Designing a minibinder against an Imm10 family immunity protein

The target is an Imm10 family immunity protein from Porphyromonas, or possibly one domain of it.

Target sequence: MKIKFTANKIAYESNVGENYNMIGFSDNGDDPNQYVIIQKAIAFDPQDIELGMDSYYFEYIDQSNSGYDICRNASANKNGILFELKENAIEGIESIEIVIENSYTIENWEEFKTIFDEIFSDI

Its binding site spans a set of strands, their neighboring loops and a short helical stretch. The binder has 83 residues.

Starting binder: MIRDFLENYAKVLGAEVISAEIEDLPPDSPYSQEALLTVNKDGEEREFIVYLLKNGQFEAYEDGELVLETNTAKKLRPFKKNQ

Predicted starting complex, target first:
Amino acid sequence: MKIKFTANKIAYESNVGENYNMIGFSDNGDDPNQYVIIQKAIAFDPQDIELGMDSYYFEYIDQSNSGYDICRNASANKNGILFELKENAIEGIESIEIVIENSYTIENWEEFKTIFDEIFSDI
Amino acid sequence: MIRDFLENYAKVLGAEVISAEIEDLPPDSPYSQEALLTVNKDGEEREFIVYLLKNGQFEAYEDGELVLETNTAKKLRPFKKNQ
């Protein structure tokens, strides 16, 4: 199945002190019906690497639709975002397309894209 | 996700999985899933309770003591919805 939703709230943050990069997309402001949240450690410790957790965490609407390193491709431009998922990463879901609502503007596109590219740097 | 973690954890322990019993937890719990993991390490059976947290991290307890806590990136909830 190919998922598509329109986002009207986009969150992005790089926090070196707390050791994370994060992006998030919501279809309904701070009270989403559909959402994607992605987080990645800036530096991984050896324990997490050995446990297979040395990648981004990706979640779509609930934790049954989540995992580490589940995208085979991720791309973003000012009109939208496309996540193509690895085979069987989320049962019944092949891709998630997020259309940015026409009236919504990412305040700092360059910061957003830097964080996005850092999260997906290993693809 | 929790089954892959259990396999990786057993491998880190140098142990073989004897059993893994996974249970979904209620929405108001800070944990999404709980697993009873039993492994065999050099003829010794060891049991762990492994939790998957709502932020995607894992914790493991042996004999009621926290013996593992993952330290990957914390998931911020930039939106109100919390599972």
């Amino acid at each position: 199945m190919k998922i598509k939703f329109t986002a009207n709230k986009i969150a992005y943050e790089s926090n070196v002190g707390e050791n994370y990069n994060m992006i998030g997309f919501s279809d309904n402001g701070d009270d989403p019906n559909q959402y994607v949240i992605i987080q990645k450690a800036i530096a991984f410790d050896p324990q997490d690497i050995e446990l297979g957790m040395d990648s981004y965490y990706f979640e779509y609407i609930d934790q049954s639709n989540s995992g580490y390193d589940i995208c085979r491709n991720a791309s973003a431009n000012k009109n939208g975002i496309l996540f193509e998922l690895k085979e069987n990463a989320i049962e019944g879901i092949e891709s998630i397309e997020i259309v940015i609502e026409n009236s919504y503007t990412i305040e700092n596109w360059e910061e957003f894209k830097t964080i996005f590219d850092e999260i997906f740097s290993d693809i | 996700m929790i089954r892959d973690f259990l396999e990786n954890y057993a491998k880190v322990l140098g142990a073989e999985v004897i059993s893994a019993e996974i249970e979904d937890l209620p929405p108001d719990s800070p944990y999404s899933q709980e697993a009873l993991l039993t492994v065999n390490k050099d003829g010794e059976e060891r049991e762990f309770i492994v939790y998957l947290l709502k932020n995607g991290q894992f914790e493991a307890y042996e004999d009621g003591e926290l013996v593992l806590e993952t330290n990957t990136a914390k998931k911020l909830r930039p939106f109100k919805k919390n599972q």

All structures and binding outcomes here are computational predictions, and none has been measured experimentally. Each design adds two mutations to the parent sequence, meaning the best binder so far, and is compared with it. Because the mutations come in pairs, explanations of the outcomes are inferences.

1. Modeling suggests that, with T72S and K81R, the binder loses much of its affinity. In the parent, loop residue T72 rests against target D48 and M53 and hydrogen-bonds to D48 through its backbone, while K81 only grazes the target. Serine lacks threonine's methyl group, which may matter beside M53, but the mutant cannot be placed reliably enough to tell.

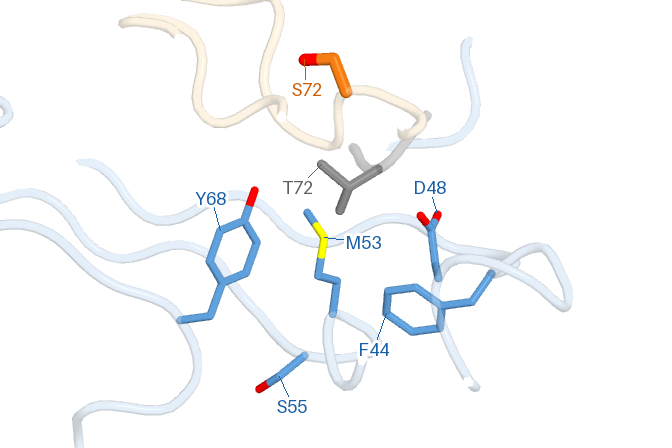
T72S near target D48 and M53, with the old side chain in gray, the new one in orange and target residues in blue. In every panel, a dashed line is a polar contact in that particular model; only those that persist from model to model count as bonds in the text.

2. Predicted binding under N8K and L76Q is severely impaired. N8, in the binder's first helix, hydrogen-bonds to the backbone of target L51, and loop residue L76 lies against target Y20. Lysine may not reproduce that bond, and glutamine is a more polar partner for an aromatic ring. The new complex is too uncertain to show either effect.

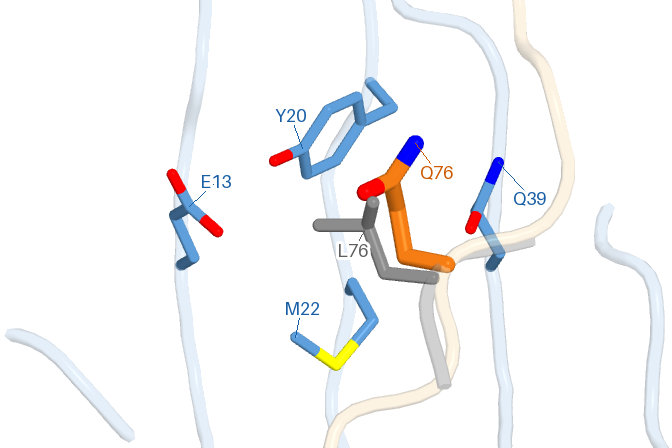
L76Q beside target Y20, M22 and Q39.

3. The thing to know about Y9V with R77Q is that the pair weakens the modeled interaction. Y9, in the first helix, leans on target L51, which the smaller valine hardly reaches. Loop residue R77 forms a salt bridge with target E59, whereas neutral glutamine merely brushes target I37. Either loss could contribute.

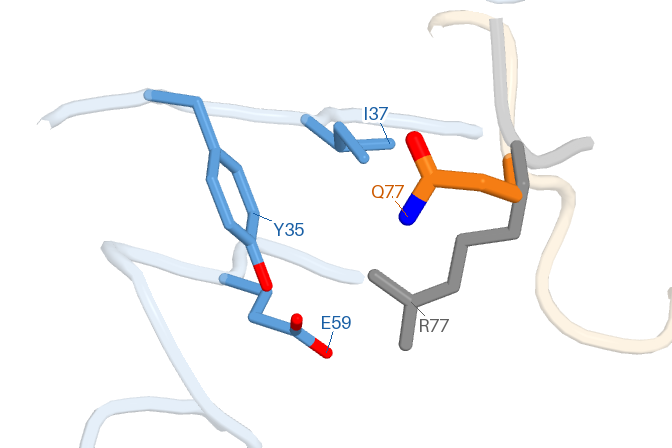
R77Q with target Y35, I37 and E59.

4. The way I see it, K75I with Q83E is a gain for predicted binding. Loop residue K75 contacts target Q39 and Y57. Isoleucine keeps only the Y57 contact, giving up even the backbone hydrogen bond to Q39, and position 83 has no lasting contact before or after. A hydrophobic side chain may suit the tyrosine ring better than a charged one, but the contacts alone do not explain the gain. This design becomes the parent sequence.

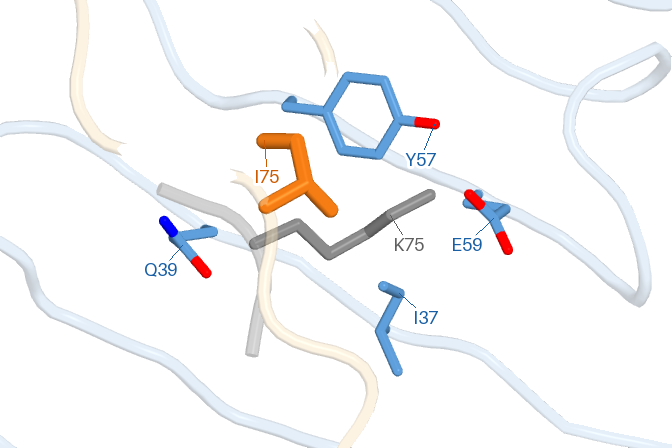
K75I beside target Q39 and Y57.

5. After L53Q and R77Y, the binder is predicted to bind more loosely. Position 53, on a strand, keeps its backbone hydrogen bond to target Q63. Y77 lies against target I37 and E59 and hydrogen-bonds to E59, but it cannot form arginine's salt bridge. The added contact may be poor compensation for the lost charge pairing.

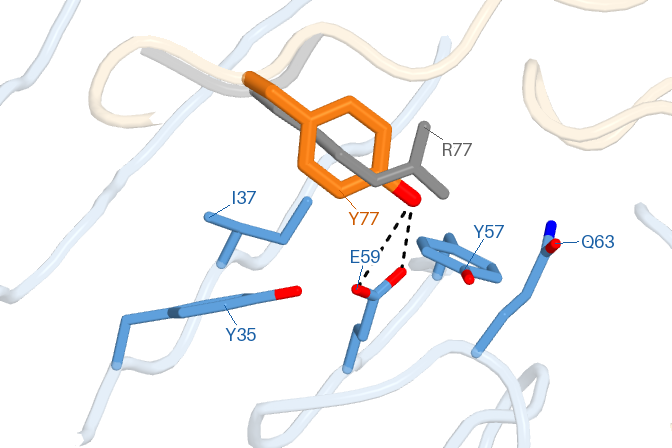
R77Y among target I37, Y57 and E59.

6. T70D with L76D greatly weakens computed binding. In the parent, these binder loop residues cover target M53 and Y20, respectively. Aspartate is costly to strip of water, and extra negative charge may be unwelcome on an acidic target. No dependable bound arrangement emerges to check this against.

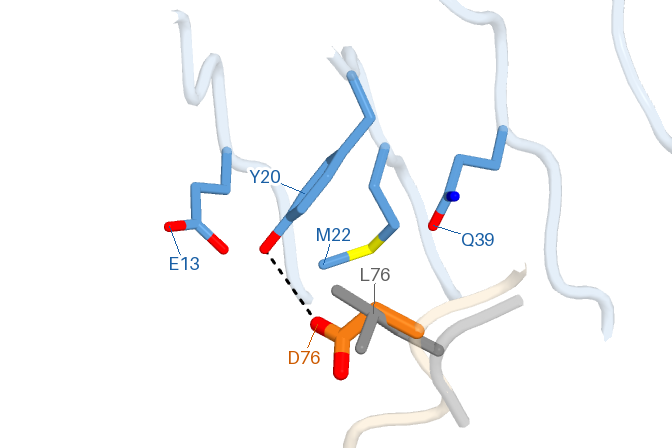
L76D near target E13, Y20 and M22.

7. Modeling suggests that N71F and P78E together cost the binder a great deal of affinity. In the binder's loop, F71 lies against target D45, and the backbone hydrogen bond at this position shifts from target Q47 to D48. P78 nestles among target A11, M22 and I37, while glutamate makes no persistent contact. That nonpolar patch is plausibly a poor home for a charge.

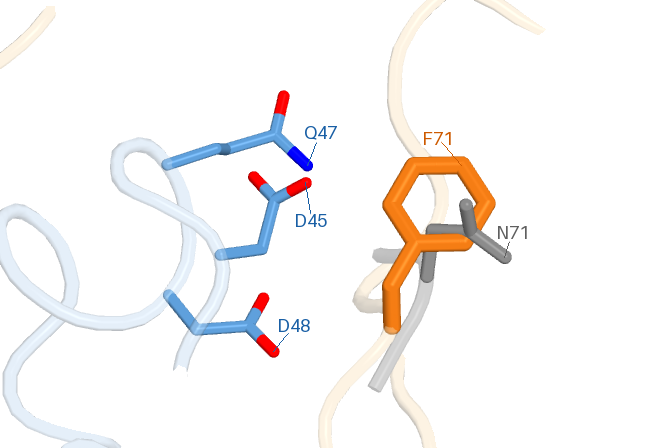
N71F beside target D45, Q47 and D48.

8. Under F58Q and E69D, predicted binding is badly impaired. Both positions lie on binder strands, where F58 presses against target M53 and E69 only skims target Q47. Glutamine removes an aromatic partner for the methionine, and aspartate generally favors strands less than glutamate does. The mutant's placement is unreliable, so its contacts are unknown.

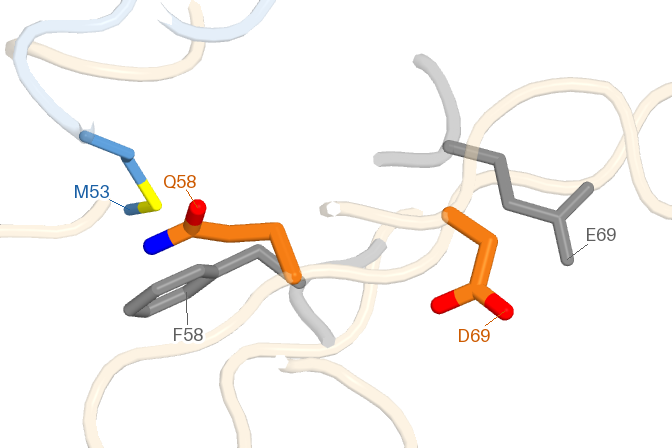
F58Q and E69D, shown with target M53.

9. What to know about L52A with I75K is that it sharply weakens the predicted interaction. Strand residue L52 rests on target Q63, and I75 on target Y57. Alanine removes most of the first side chain, and lysine restores a charge at the second. The model no longer settles on a trustworthy complex. Since the starting binder accommodates K75, suspicion falls on L52A or the combination.

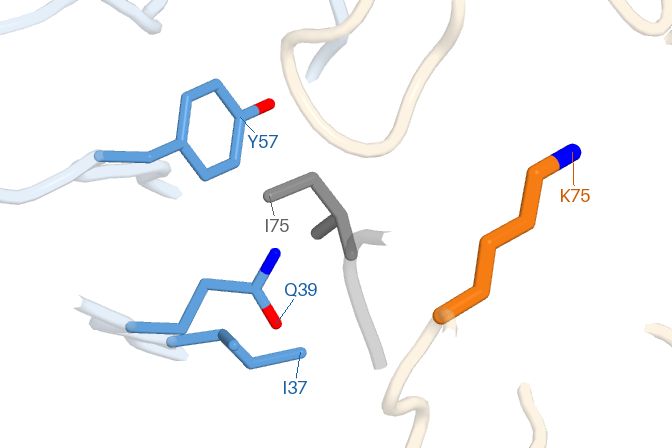
I75K near target I37, Q39 and Y57.

10. As I read it, A73P with K80R is a gain for modeled binding. Loop residue A73 makes only glancing contacts, whereas proline sits against target N19, Y20 and A41. Its ring adds nonpolar surface and may hold the loop in a suitable shape. K80 only grazes the target, as does R80, so proline is the likelier contributor, although the two are not separated. This design becomes the parent sequence.

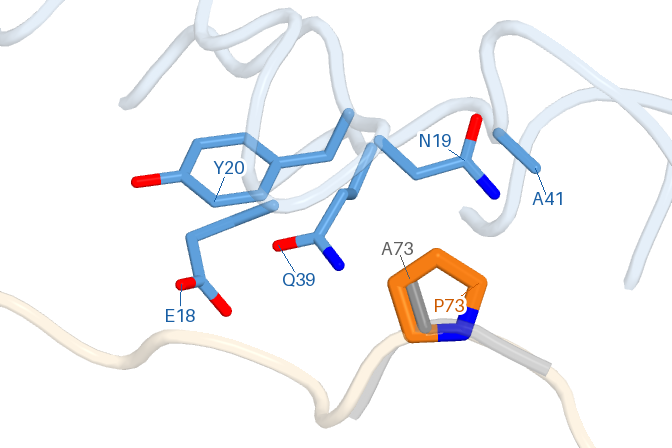
A73P with target N19, Y20 and A41.

11. After F5N and L52M, the binder is expected to bind far more loosely. F5, in the first helix, covers target L51 and M53, while asparagine offers only a hydrogen bond to the L51 backbone. M52 keeps the contact with target Q63 and adds target Y57, though binder M1 loses its own contact with Y57. Uncovering the two hydrophobic target side chains is a plausible cause.

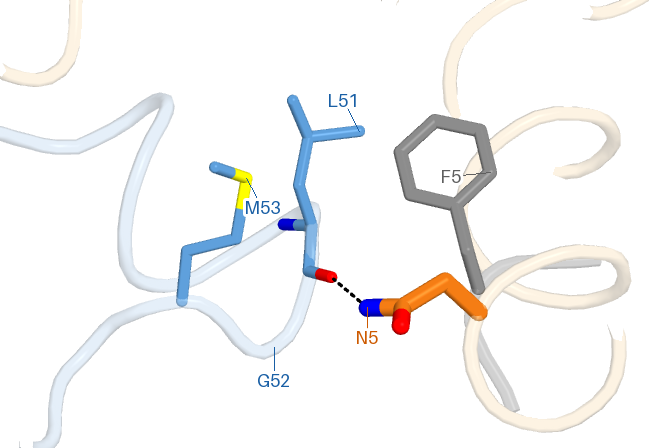
F5N beside target L51, G52 and M53.

12. F58H with F79Y weakens predicted binding. Histidine, smaller and more polar than phenylalanine, scarcely reaches target M53. Loop residue F79 lies among target K9, A11, G24, F25, S26, P32 and I37. Tyrosine keeps most of these contacts and hydrogen-bonds to the backbone of G24 and F25. Those new bonds do not rescue the pair, so tyrosine's own value remains unclear.

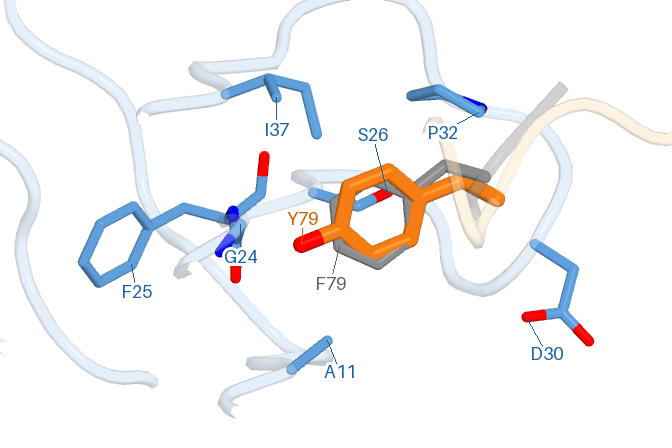
F79Y among target G24, F25, S26, P32 and I37.

13. Modeling suggests that, with Y9M and R77E, the binder loses affinity. Methionine makes only slight contact with target L51, where tyrosine rested firmly. Glutamate gives up the salt bridge and brings a like charge near target E59. This fits the earlier designs, in which neither glutamine nor tyrosine supplies a positive charge at position 77.

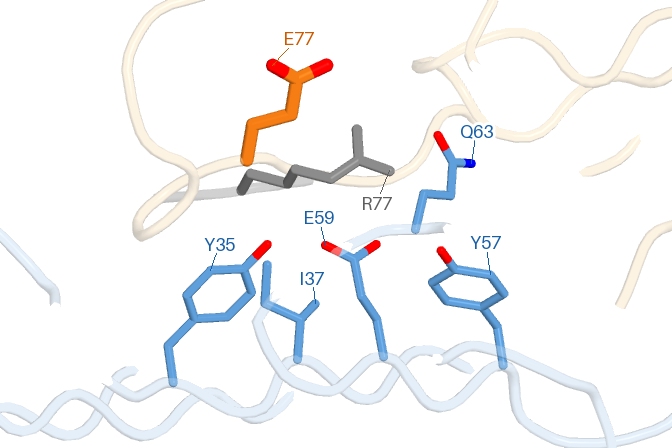
R77E near target I37, Y57 and E59.

14. Modeled binding under P73I and P78A is heavily impaired. I73 touches target Q39 in place of N19, Y20 and A41, and A78 loses the patch formed by target A11, M22 and I37. Binder L76 also loses its contacts with target Y20 and Q39. The prolines may therefore shape the loop as well as supply contact surface.

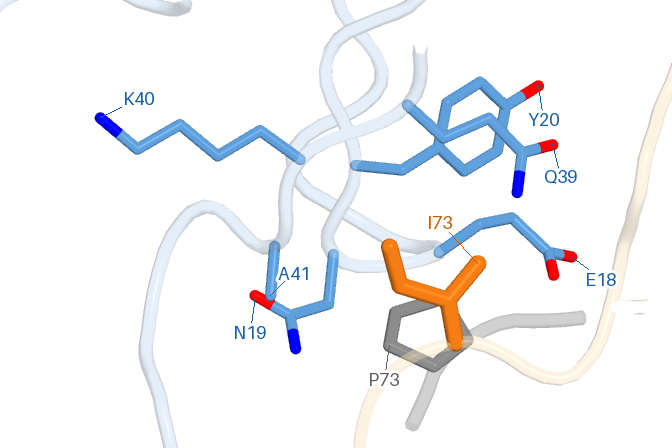
P73I with target N19, Y20, Q39 and A41.

15. The point about F5Y with L76E is that it weakens the computed interaction. Y5 stays on target L51 but loses M53. E76 keeps both the contact with target Y20 and the backbone hydrogen bond to target Q39. As with glutamine and aspartate, a polar group may suit this spot less well than leucine, although the change at position 5 could also account for the loss.

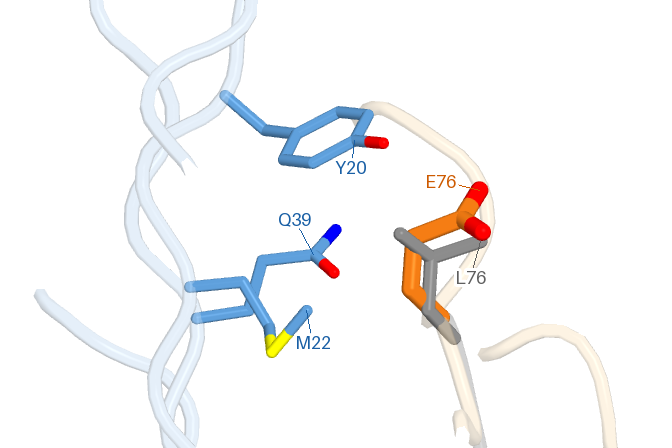
L76E beside target Y20, M22 and Q39.

16. To my eye, F58L with K74R is a loss for predicted binding. Leucine still touches target M53, and loop position 74 keeps its backbone hydrogen bond to target Q39. Nearby, however, binder F5 loses M53 and binder L68 loses target Q47. The larger phenylalanine may help organize this cluster of side chains.

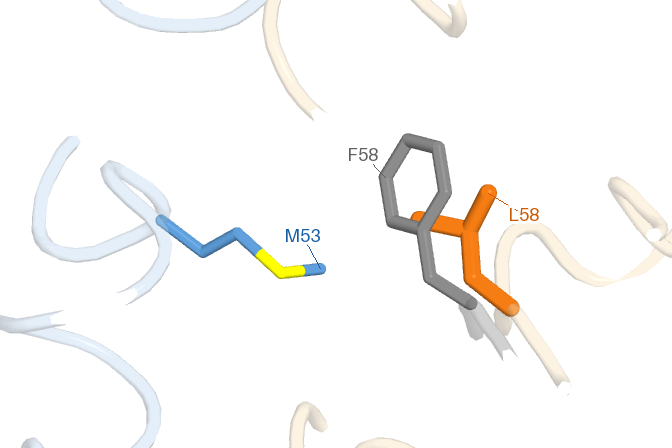
F58L next to target M53.

17. After T72Y and P73S, the binder is predicted to bind much more loosely. Y72 reaches target A41, F44, M53 and Y68 and makes new hydrogen bonds to the target backbone. S73 trades proline's packing for bonds to the backbone of target E18 and N19. Meanwhile, binder positions 71 and 72 both lose their backbone bonds to target D48. The bulky tyrosine or the missing proline may disturb the loop by more than the new contacts repay.

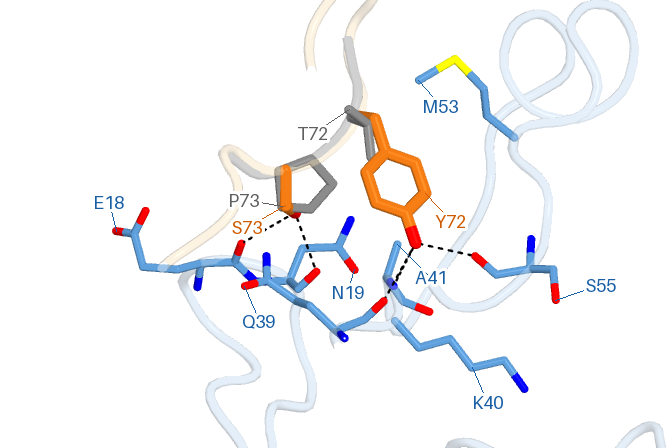
T72Y and P73S with target E18, N19, Q39, A41 and M53.

The best binder overall is design 10, which carries K75I, Q83E, A73P and K80R. Its modeled interface is a confident one, and it is predicted to bind far better than the starting binder.

Final binder: MIRDFLENYAKVLGAEVISAEIEDLPPDSPYSQEALLTVNKDGEEREFIVYLLKNGQFEAYEDGELVLETNTPKILRPFRKNE

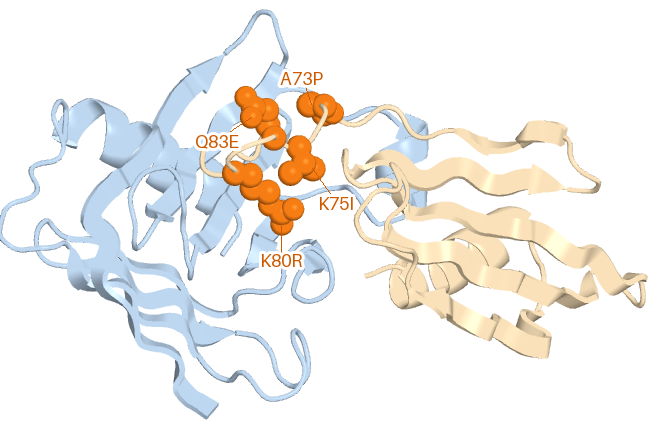
The final complex, with the target in pale blue, the binder in pale orange and side chains that differ from the start as orange spheres.

For this target, the predictions favor nonpolar cover over its helical stretch and the adjoining loop. Binder F5, Y9 and F58 supply aromatic rings around target L51 and M53, supported by N8, L68, T70 and T72. On a binder strand, L52 provides a sizable side chain against target Q63.

They also favor a binder loop that follows the target's strands closely. That means proline at 73 beside target N19, Y20 and A41, hydrophobic residues at 75 and 76 against target Y57 and Y20, proline at 78 on the A11, M22 and I37 patch, and an aromatic ring at 79. Arginine at 77 pairs with target E59, while backbone hydrogen bonds to target Q39, Q47 and D48 hold the chain in place.

With the caution that no mutation is tested alone, the predictions argue against shrinking the aromatic residues, putting polar or acidic groups on the nonpolar patches, removing the charge at 77 or replacing the loop's prolines. Extra hydrogen bonds are no assurance of better modeled binding when they come at the expense of these features.